# Mutating a minibinder against an Actinomyces Raf-like protein

The target is a Raf-like protein from Actinomyces, possibly a single domain of it.

Target sequence: MLRRWDRSKSSWEGRVSGSPGLGVSSPGIDGDGRFLPGHTGRGADASPELRLDGLTQDAERLAVVLTDETHPLLGTMTHWLVWNLPAGPVIGGGLPPGRTTRDGAVQGRGYGLHRYRGPKPPRGTSHRYSLLVLALDAPLDCPASAGSRRFWRAASGHVLQWGVLEGVFE

Its site is mostly loops, with an arginine-rich helix (Arg149, Arg150, Arg153), further arginines (Arg99, Arg109, Arg117) and nonpolar side chains such as Leu73, Leu74, Met77 and Tyr111. The binder is a 64-residue minibinder with three helices.

Starting binder: MSEYEKRIFRFLKETLSEEEKKLLPSFRKYFRKNYKDVDDDDVLEEDLKEDALKIFANFVLNKL

Backbone model:
């Protein structure tokens, strides 16, 4: 039996601590706030480059969570999880599949896969997505096999700063 | 068949309604096409259940 989640809440509400207001932008989201097709399941499905403004100097690592905020059956659905990225003003796009990245980050399981899975809503529908970026005070001790609930438990108490970039796709 | 696939389907058979179970044959085809190379053997039960529900829900959504 599929469970229905509250679709009116964003996935990050009540979950993040620390200072809001980390600026997050991407050349992969256009001026109308739409994901470019290359970052979606209707194209190359490559992770977008993320640009950070105002990142705290205390950040040791970063995490990124892509969520479909308007999933009609689940309310929200995590598409992509990466943590222990090096802290810096840019997160490069096109992260390859796998449990770890070249820079030692951990790529968890969005829904069963260790890779970016971008927007691909049913034709004729429009979904809202969030790219949440967390600045972490230390590397997380959380294995790649963890799902989203275990990720959030591991991140608890470690988030210094956060920001969100919202986008849509249809 | 990977152990991951076996565990996913065991959980869904125990959890889905009789109406939802009618979709399992077509879902297995979808799963094998899209998850054929997944052989994670270190997935804890709580994470597996999360996967099973999300993957099945996405399959159902794509059938709509």
């Amino acid at each position: 039996m599929l469970r229905r989640w509250d679709r009116s809440k964003s996935s990050w509400e009540g979950r993040v601590s620390g200072s809001p207001g980390l600026g997050v932008s991407s050349p992969g989201i256009d001026g109308d706030g739409r994901f470019l097709p290359g970052h979606t399941g209707r194209g190359a499905d490559a992770s977008p480059e993320l640009r950070l403004d105002g990142l705290t100097q205390d950040a040791e690592r970063l995490a990124v969570v892509l969520t479909d905020e308007t999933h009609p059956l689940l309310g929200t659905m995590t598409h992509w999880l990466v943590w222990n990225l090096p802290a810096g003003p840019v997160i490069g796009g096109g992260l390859p599949p796998g449990r770890t990245t070249r820079d030692g980050a951990v790529q968890g399981r969005g829904y069963g896969l260790h890779r970016y899975r971008g927007p691909k809503p049913p034709r004729g529908t429009s979904h809202r997505y969030s790219l949440l970026v967390l600045a972490l005070d230390a590397p997380l001790d959380c294995p790649a096999s963890a799902g989203s609930r275990r990720f959030w438990r591991a991140a608890s108490g470690h988030v210094l700063q956060w920001g969100v970039l919202e986008g849509v796709f249809e | 068949m990977s152990e991951y696939e076996k565990r996913i389907f065991r959980f869904l058979k125990e959890t889905l309604s009789e109406e939802e179970k009618k979709l399992l044959p077509s879902f297995r085809k979808y799963f094998r096409k899209n998850y054929k190379d997944v052989d994670d053997d270190d997935v804890l039960e709580e994470d597996l259940k999360e996967d099973a529900l999300k993957i099945f829900a996405n399959f159902v959504l794509n059938k709509l």

All structures and binding effects here come from computation, not from experiment. Each design is made from, and compared with, the best so far, called the working design.

## Design 1: Y35R + E50K

Q: Would a Y35R + E50K variant lose grip on the target?

A: Yes, its predicted grip loosens greatly, and no reliable pose emerges. The binder's loop residue Tyr35 packs on the target's Gly112 and Leu113 and hydrogen-bonds to Arg117 and the Tyr111 backbone. Glu50, in binder helix 3, pairs with the target's Arg149. Both mutations put positive charge near arginines, so repulsion is plausible.

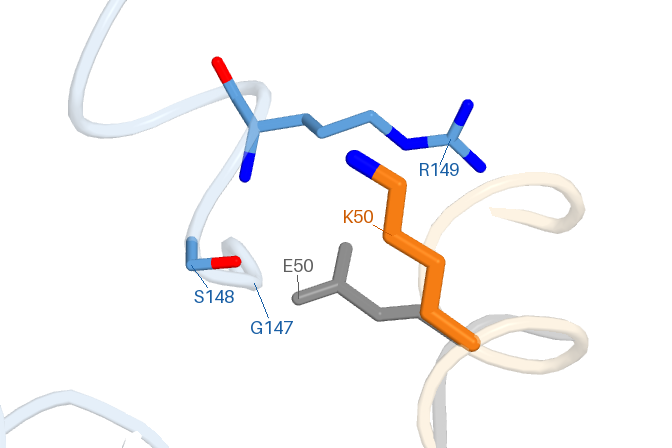
E50K, laid onto the earlier pose by target Gly147, Ser148 and Arg149, with the old side chain gray, the new one orange and target residues blue. These views use one predicted model apiece and draw its polar contacts as dashes; only those that persist from model to model count as bonds in the text.

## Design 2: L44Y + D47L

Q: Does L44Y + D47L leave affinity intact?

A: No, predicted affinity drops sharply, and the pose becomes uncertain. The binder's Leu44, in a loop, rests against the target's Arg150. Asp47, in helix 3, forms a salt bridge with that arginine and a hydrogen bond to the target's Gly147 backbone. A leucine side chain can do neither, though the bulkier Tyr44 may also contribute.

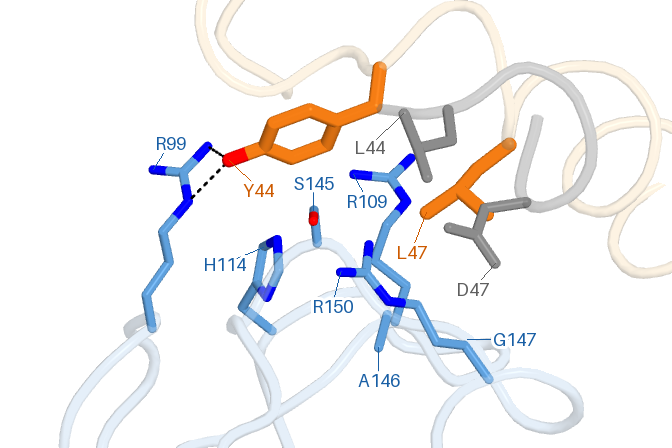
L44Y + D47L, with target residues including Ala146, Gly147 and Arg150.

## Design 3: E20D + E46R

Q: Does E20D + E46R make a better or a worse binder?

A: A far worse one, by prediction. Glu20, in binder helix 2, hydrogen-bonds to the backbone of the target's Met1 and Leu2; the shorter Asp20 makes no lasting contact. In helix 3, Arg46 gives up Glu46's salt bridge to the target's Arg153 and sits near the like-charged Arg149. The pose shifts, and either mutation could be responsible.

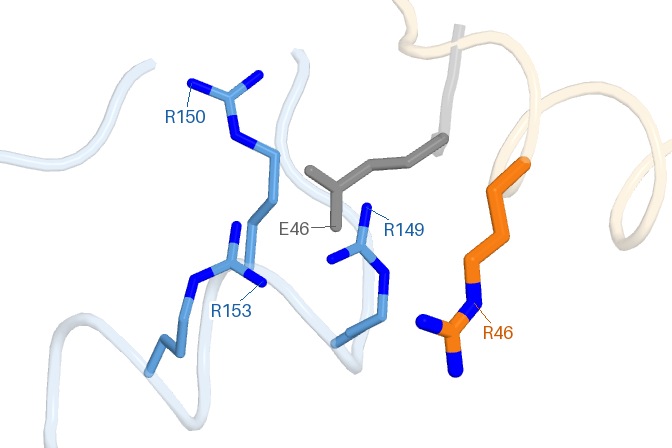
E46R beside target Arg149, Arg150 and Arg153.

## Design 4: E20D + I55L

Q: What happens to affinity when E20D + I55L is introduced?

A: Computed affinity falls steeply. The binder's Leu55, in helix 3, packs on the target's Tyr111 as Ile55 does, but Asp20 again lets go of Met1 and Leu2, and the pose moves. The recurrence suggests that position 20 needs glutamate's reach, although E20D is never tested alone.

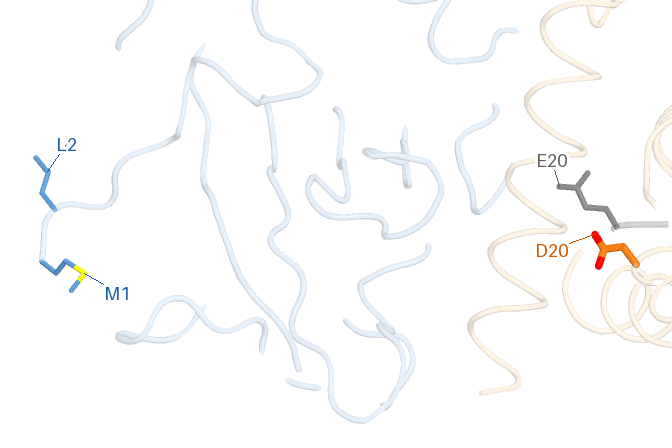
E20D near target Met1 and Leu2.

## Design 5: S17T + K49E

Q: Would S17T + K49E weaken the binder's grip?

A: No, the modelled grip tightens, and this becomes the working design. Binder loop position 17 only grazes the target, at Met1 before and Arg4 after. Position 49, in helix 3, has no steady contact either way. Elsewhere, the binder's Asp51 gains a hydrogen bond to the target's Gly112 backbone. Extra negative charge may suit this arginine-rich site, but the two mutations cannot be separated.

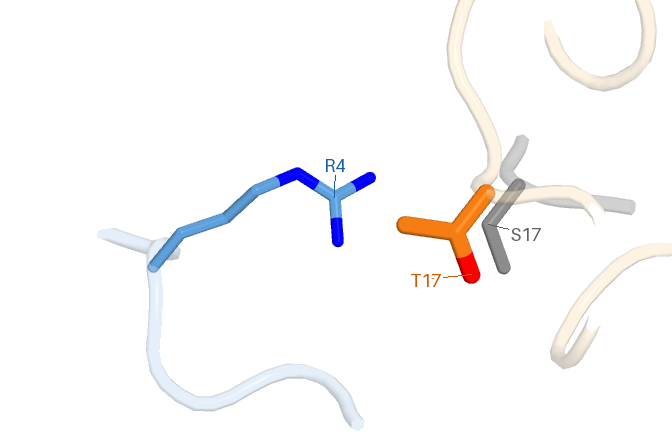
S17T near target Arg4.

## Design 6: E50Q + D51S

Q: Does affinity survive E50Q + D51S?

A: No, it is predicted to drop greatly, with no dependable pose. In binder helix 3, Glu50 hydrogen-bonds to the target's Ser148 and the backbone of Ser148 and Arg149, while Asp51 pairs with Arg109. Both replacements are polar but neutral, suggesting that charge matters at one or both positions.

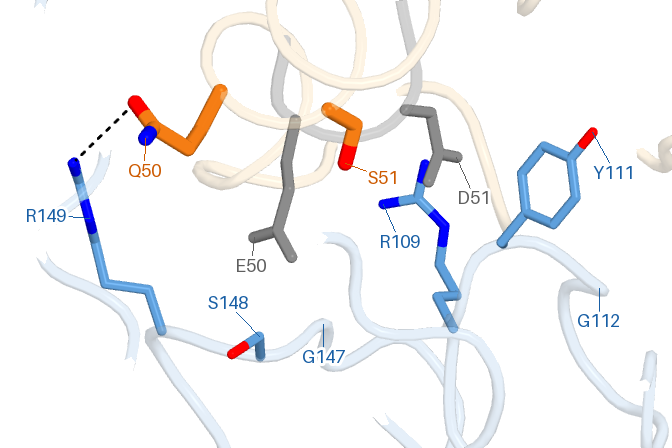
E50Q + D51S, with target residues including Arg109, Gly112, Ser148 and Arg149.

## Design 7: E3N

Q: Is the binder better or worse with E3N?

A: Better, as computed, so E3N joins the working design. Neither Glu3 nor Asn3, in binder helix 1, holds on to the target. Elsewhere, the binder's Glu46 gains a backbone hydrogen bond to the target's Arg149, and Ala57 regains packing on Leu73. The contacts do not explain how this distant change helps.

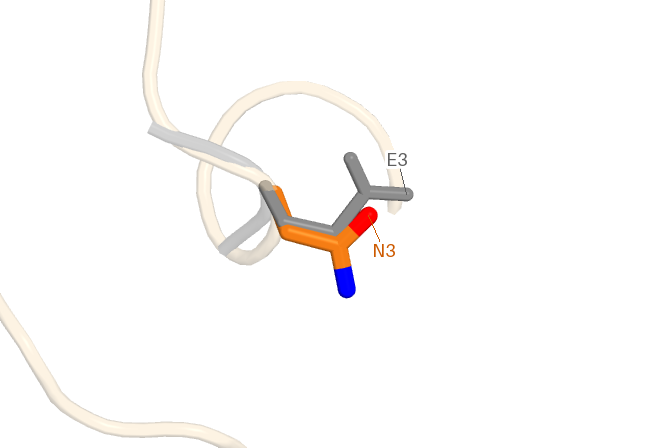
E3N, with no target residue close enough to draw.

## Design 8: D51W

Q: What does D51W do to affinity?

A: Predicted affinity plunges, and the binder cannot be placed with confidence. Tryptophan removes the binder's Asp51 salt bridge to the target's Arg109 and its hydrogen bond to the Gly112 backbone. This lone mutation suggests that the spot favors a small acid, with the ring's bulk perhaps adding to the damage.

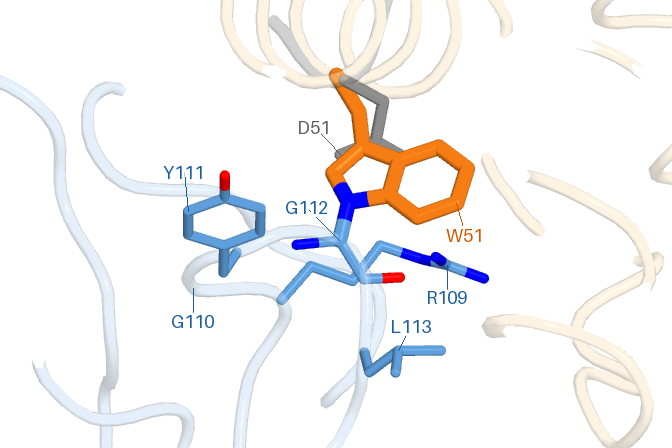
D51W beside the target stretch from Arg109 to Leu113.

## Design 9: N34Y + N58L

Q: Would the binder lose grip with N34Y + N58L?

A: Yes, a great deal in the model. Position 34, in binder helix 2, only brushes the target before and after. In helix 3, Leu58 keeps Asn58's packing on the target's Met77 and adds Tyr111. However, the binder's Tyr35 loses its contacts with Gly112 and Arg117. Disturbing that residue may outweigh the new packing.

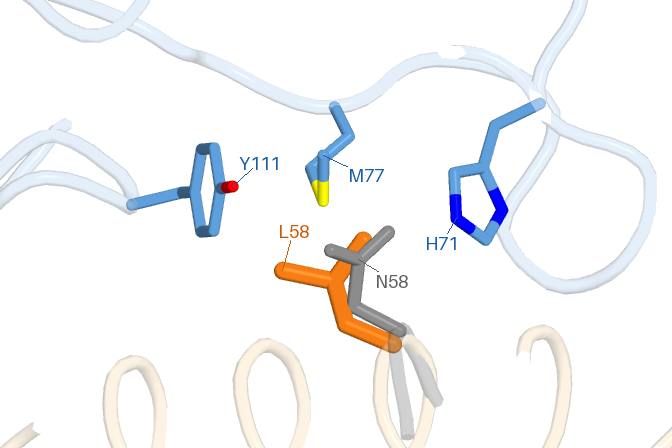
N58L among target His71, Met77 and Tyr111.

## Design 10: Y4E + E20K

Q: Is affinity preserved with Y4E + E20K?

A: No, computed affinity is far lower. In binder helix 1, Glu4 replaces Tyr4's hydrogen bond to the target's Arg109 with a salt bridge. But Lys20 loses Glu20's hold on the target's Met1 and Leu2, and the binder's Tyr35 slips from Tyr111 and Gly112. A new salt bridge evidently need not improve the whole.

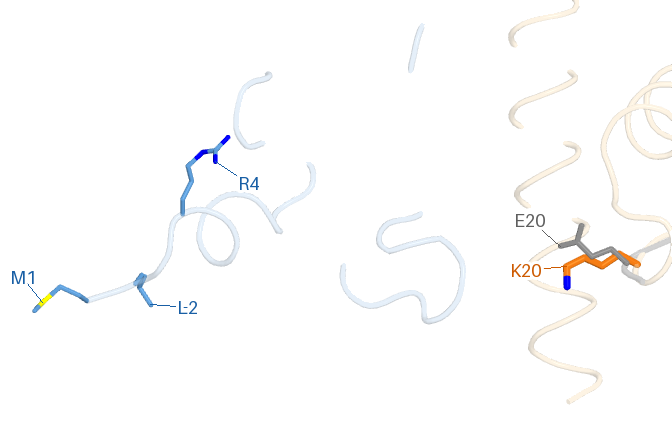
E20K near target Met1, Leu2 and Arg4.

## Design 11: L53I

Q: Does L53I turn this into a better or a worse binder?

A: Neither; predicted binding stays comparable, and the mutation is not kept. The binder's Leu53, in helix 3, packs on the target's Trp5, whereas Ile53 only skims Leu74. The Trp5 contact appears dispensable.

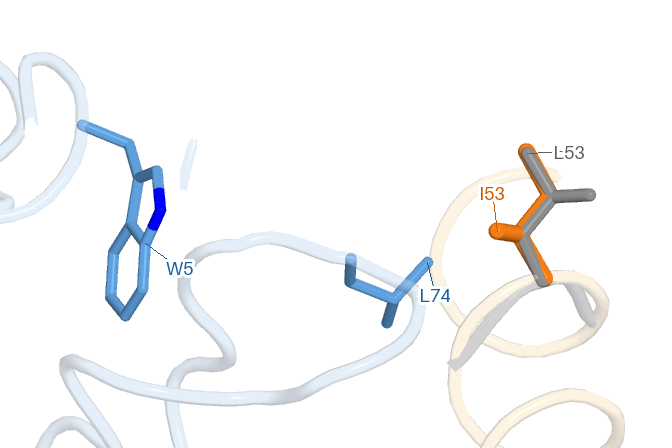
L53I with target Trp5 and Leu74.

## Design 12: E20F + K54R

Q: How does affinity respond to E20F + K54R?

A: It falls in the prediction. The binder's Phe20 still packs on the target's Met1 but cannot hydrogen-bond to the Leu2 backbone. In helix 3, Arg54 keeps Lys54's packing on the target's Met77 and trades Tyr111 for a hydrogen bond to Ser148. Losing Glu20 may again be costly, but K54R could share the blame.

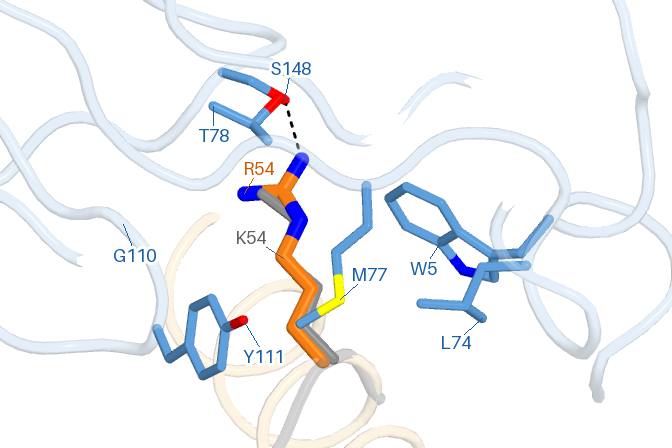
K54R, with target residues including Met77, Tyr111 and Ser148.

## Design 13: Y35L + A57G

Q: Would Y35L + A57G loosen the grip?

A: Yes, the expected grip is far weaker, and no trustworthy pose remains. The binder's Leu35 lacks the ring and hydroxyl that Tyr35 presents to the target's loop around Leu113 and Arg117. Gly57, in helix 3, removes the methyl group that rests on the target's Leu73 and Leu74. This design alone cannot say which loss matters.

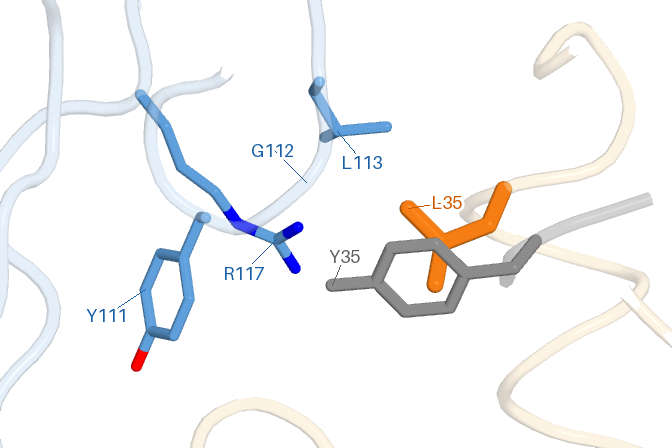
Y35L beside target Tyr111, Gly112, Leu113 and Arg117.

## Design 14: K54Q + A57G

Q: Does K54Q + A57G leave affinity unchanged?

A: No, predicted affinity increases, and the working design takes both mutations. The binder's Gln54 keeps Met77 of the target, exchanges Tyr111 for Leu74 and hydrogen-bonds to the Thr78 backbone. Gly57 makes only glancing contact, while the binder's Leu61 gains packing on Leu73. A neutral amide may fit here better than lysine, though neither mutation is isolated. Since A57G is tolerated here, Y35L is the likelier cause of the loss in design 13.

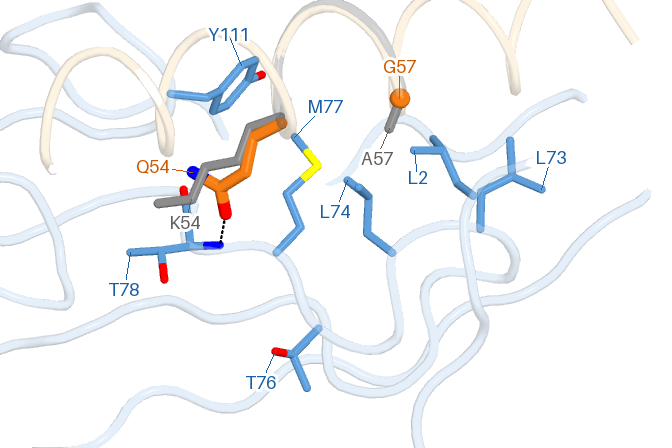
K54Q + A57G, with target residues including Leu73, Leu74, Met77 and Thr78.

## Design 15: D41E + D51K

Q: Better binder or worse, with D41E + D51K?

A: Much worse by computation, without a credible pose. The binder's loop residue Asp41 lies at the fringe, near the target's Arg99 and Ser145, and glutamate keeps its charge. Lys51 reverses the charge facing the target's Arg109, making it the likelier cause, in line with D51W.

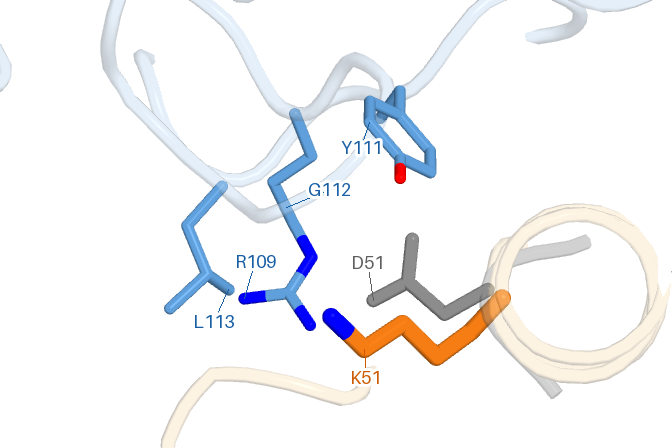
D51K beside target Arg109, Tyr111, Gly112 and Leu113.

## Design 16: E46D + G57W

Q: What happens to affinity with E46D + G57W?

A: Modelled affinity holds about steady, so the working design stands. The binder's shorter Asp46 loses the salt bridge to the target's Arg153, while Trp57 packs on Leu73 and Leu74. The effects may cancel, or both may be small.

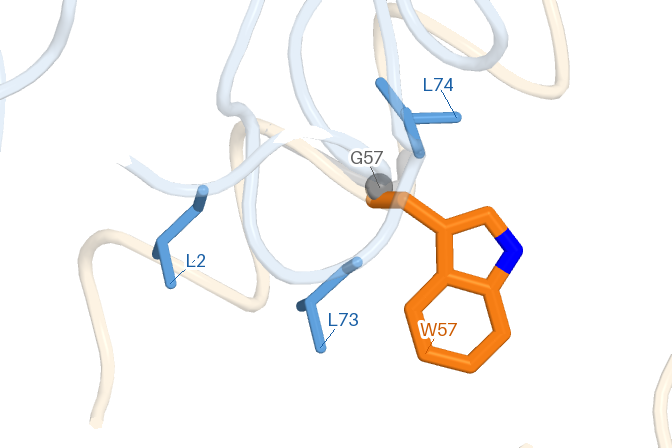
G57W with target Leu2, Leu73 and Leu74.

## Design 17: Y35H

Q: Would a Y35H variant lose grip?

A: Yes, its predicted grip loosens. The binder's His35 keeps the hydrogen bonds to the target's Arg117 and Tyr111 backbone and still packs on Leu113, but loses Gly112. A polar ring seems a partial substitute for tyrosine, retaining a pose where the arginine and leucine designs do not.

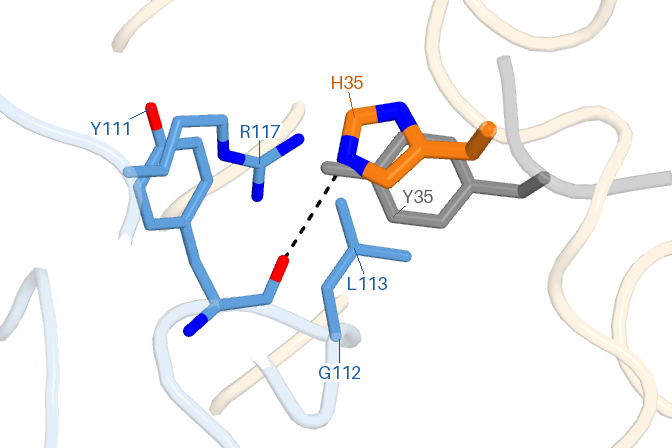
Y35H beside target Tyr111, Gly112, Leu113 and Arg117.

## The final design

The best overall is design 14, carrying E3N + S17T + K49E + K54Q + A57G. It is predicted to bind far better than the start, with a confidently modelled interface.

Final binder: MSNYEKRIFRFLKETLTEEEKKLLPSFRKYFRKNYKDVDDDDVLEEDLEEDALQIFGNFVLNKL

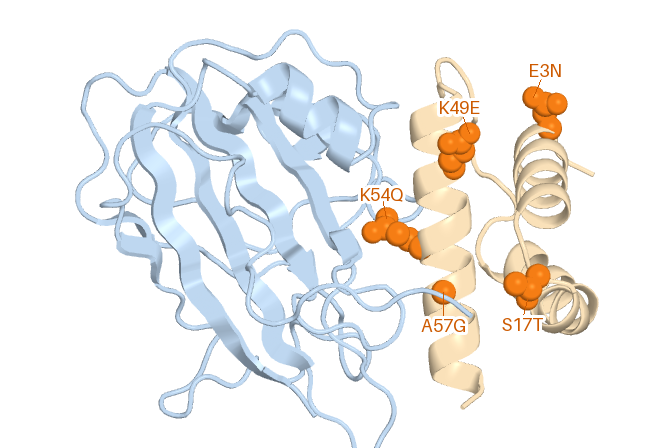
The final complex, with the target pale blue, the binder pale orange and side chains that differ from the start as orange spheres.

## What this target wants

The predictions favor acids on binder helix 3: Asp51 against the target's Arg109, Asp47 against Arg150, and Glu50 at Ser148 and Arg149. They also favor binder Tyr35 on the target loop from Tyr111 to Arg117, and Glu20 reaching the Leu2 backbone. The evidence is cleanest for Asp51 and Tyr35, each mutated alone.

Further along helix 3, the favored design has a neutral Gln54 bonding to the target's Thr78 backbone, with nonpolar Ile55 on Tyr111 and Val60 and Leu61 around Leu73. Binder position 57 appears to accept glycine through tryptophan, position 53 tolerates isoleucine, and mutations outside the interface can help.

The predictions disfavor positive charge facing the target's arginines, neutral or bulky replacements for the central acids, and added contacts that come at the expense of the binder's Tyr35.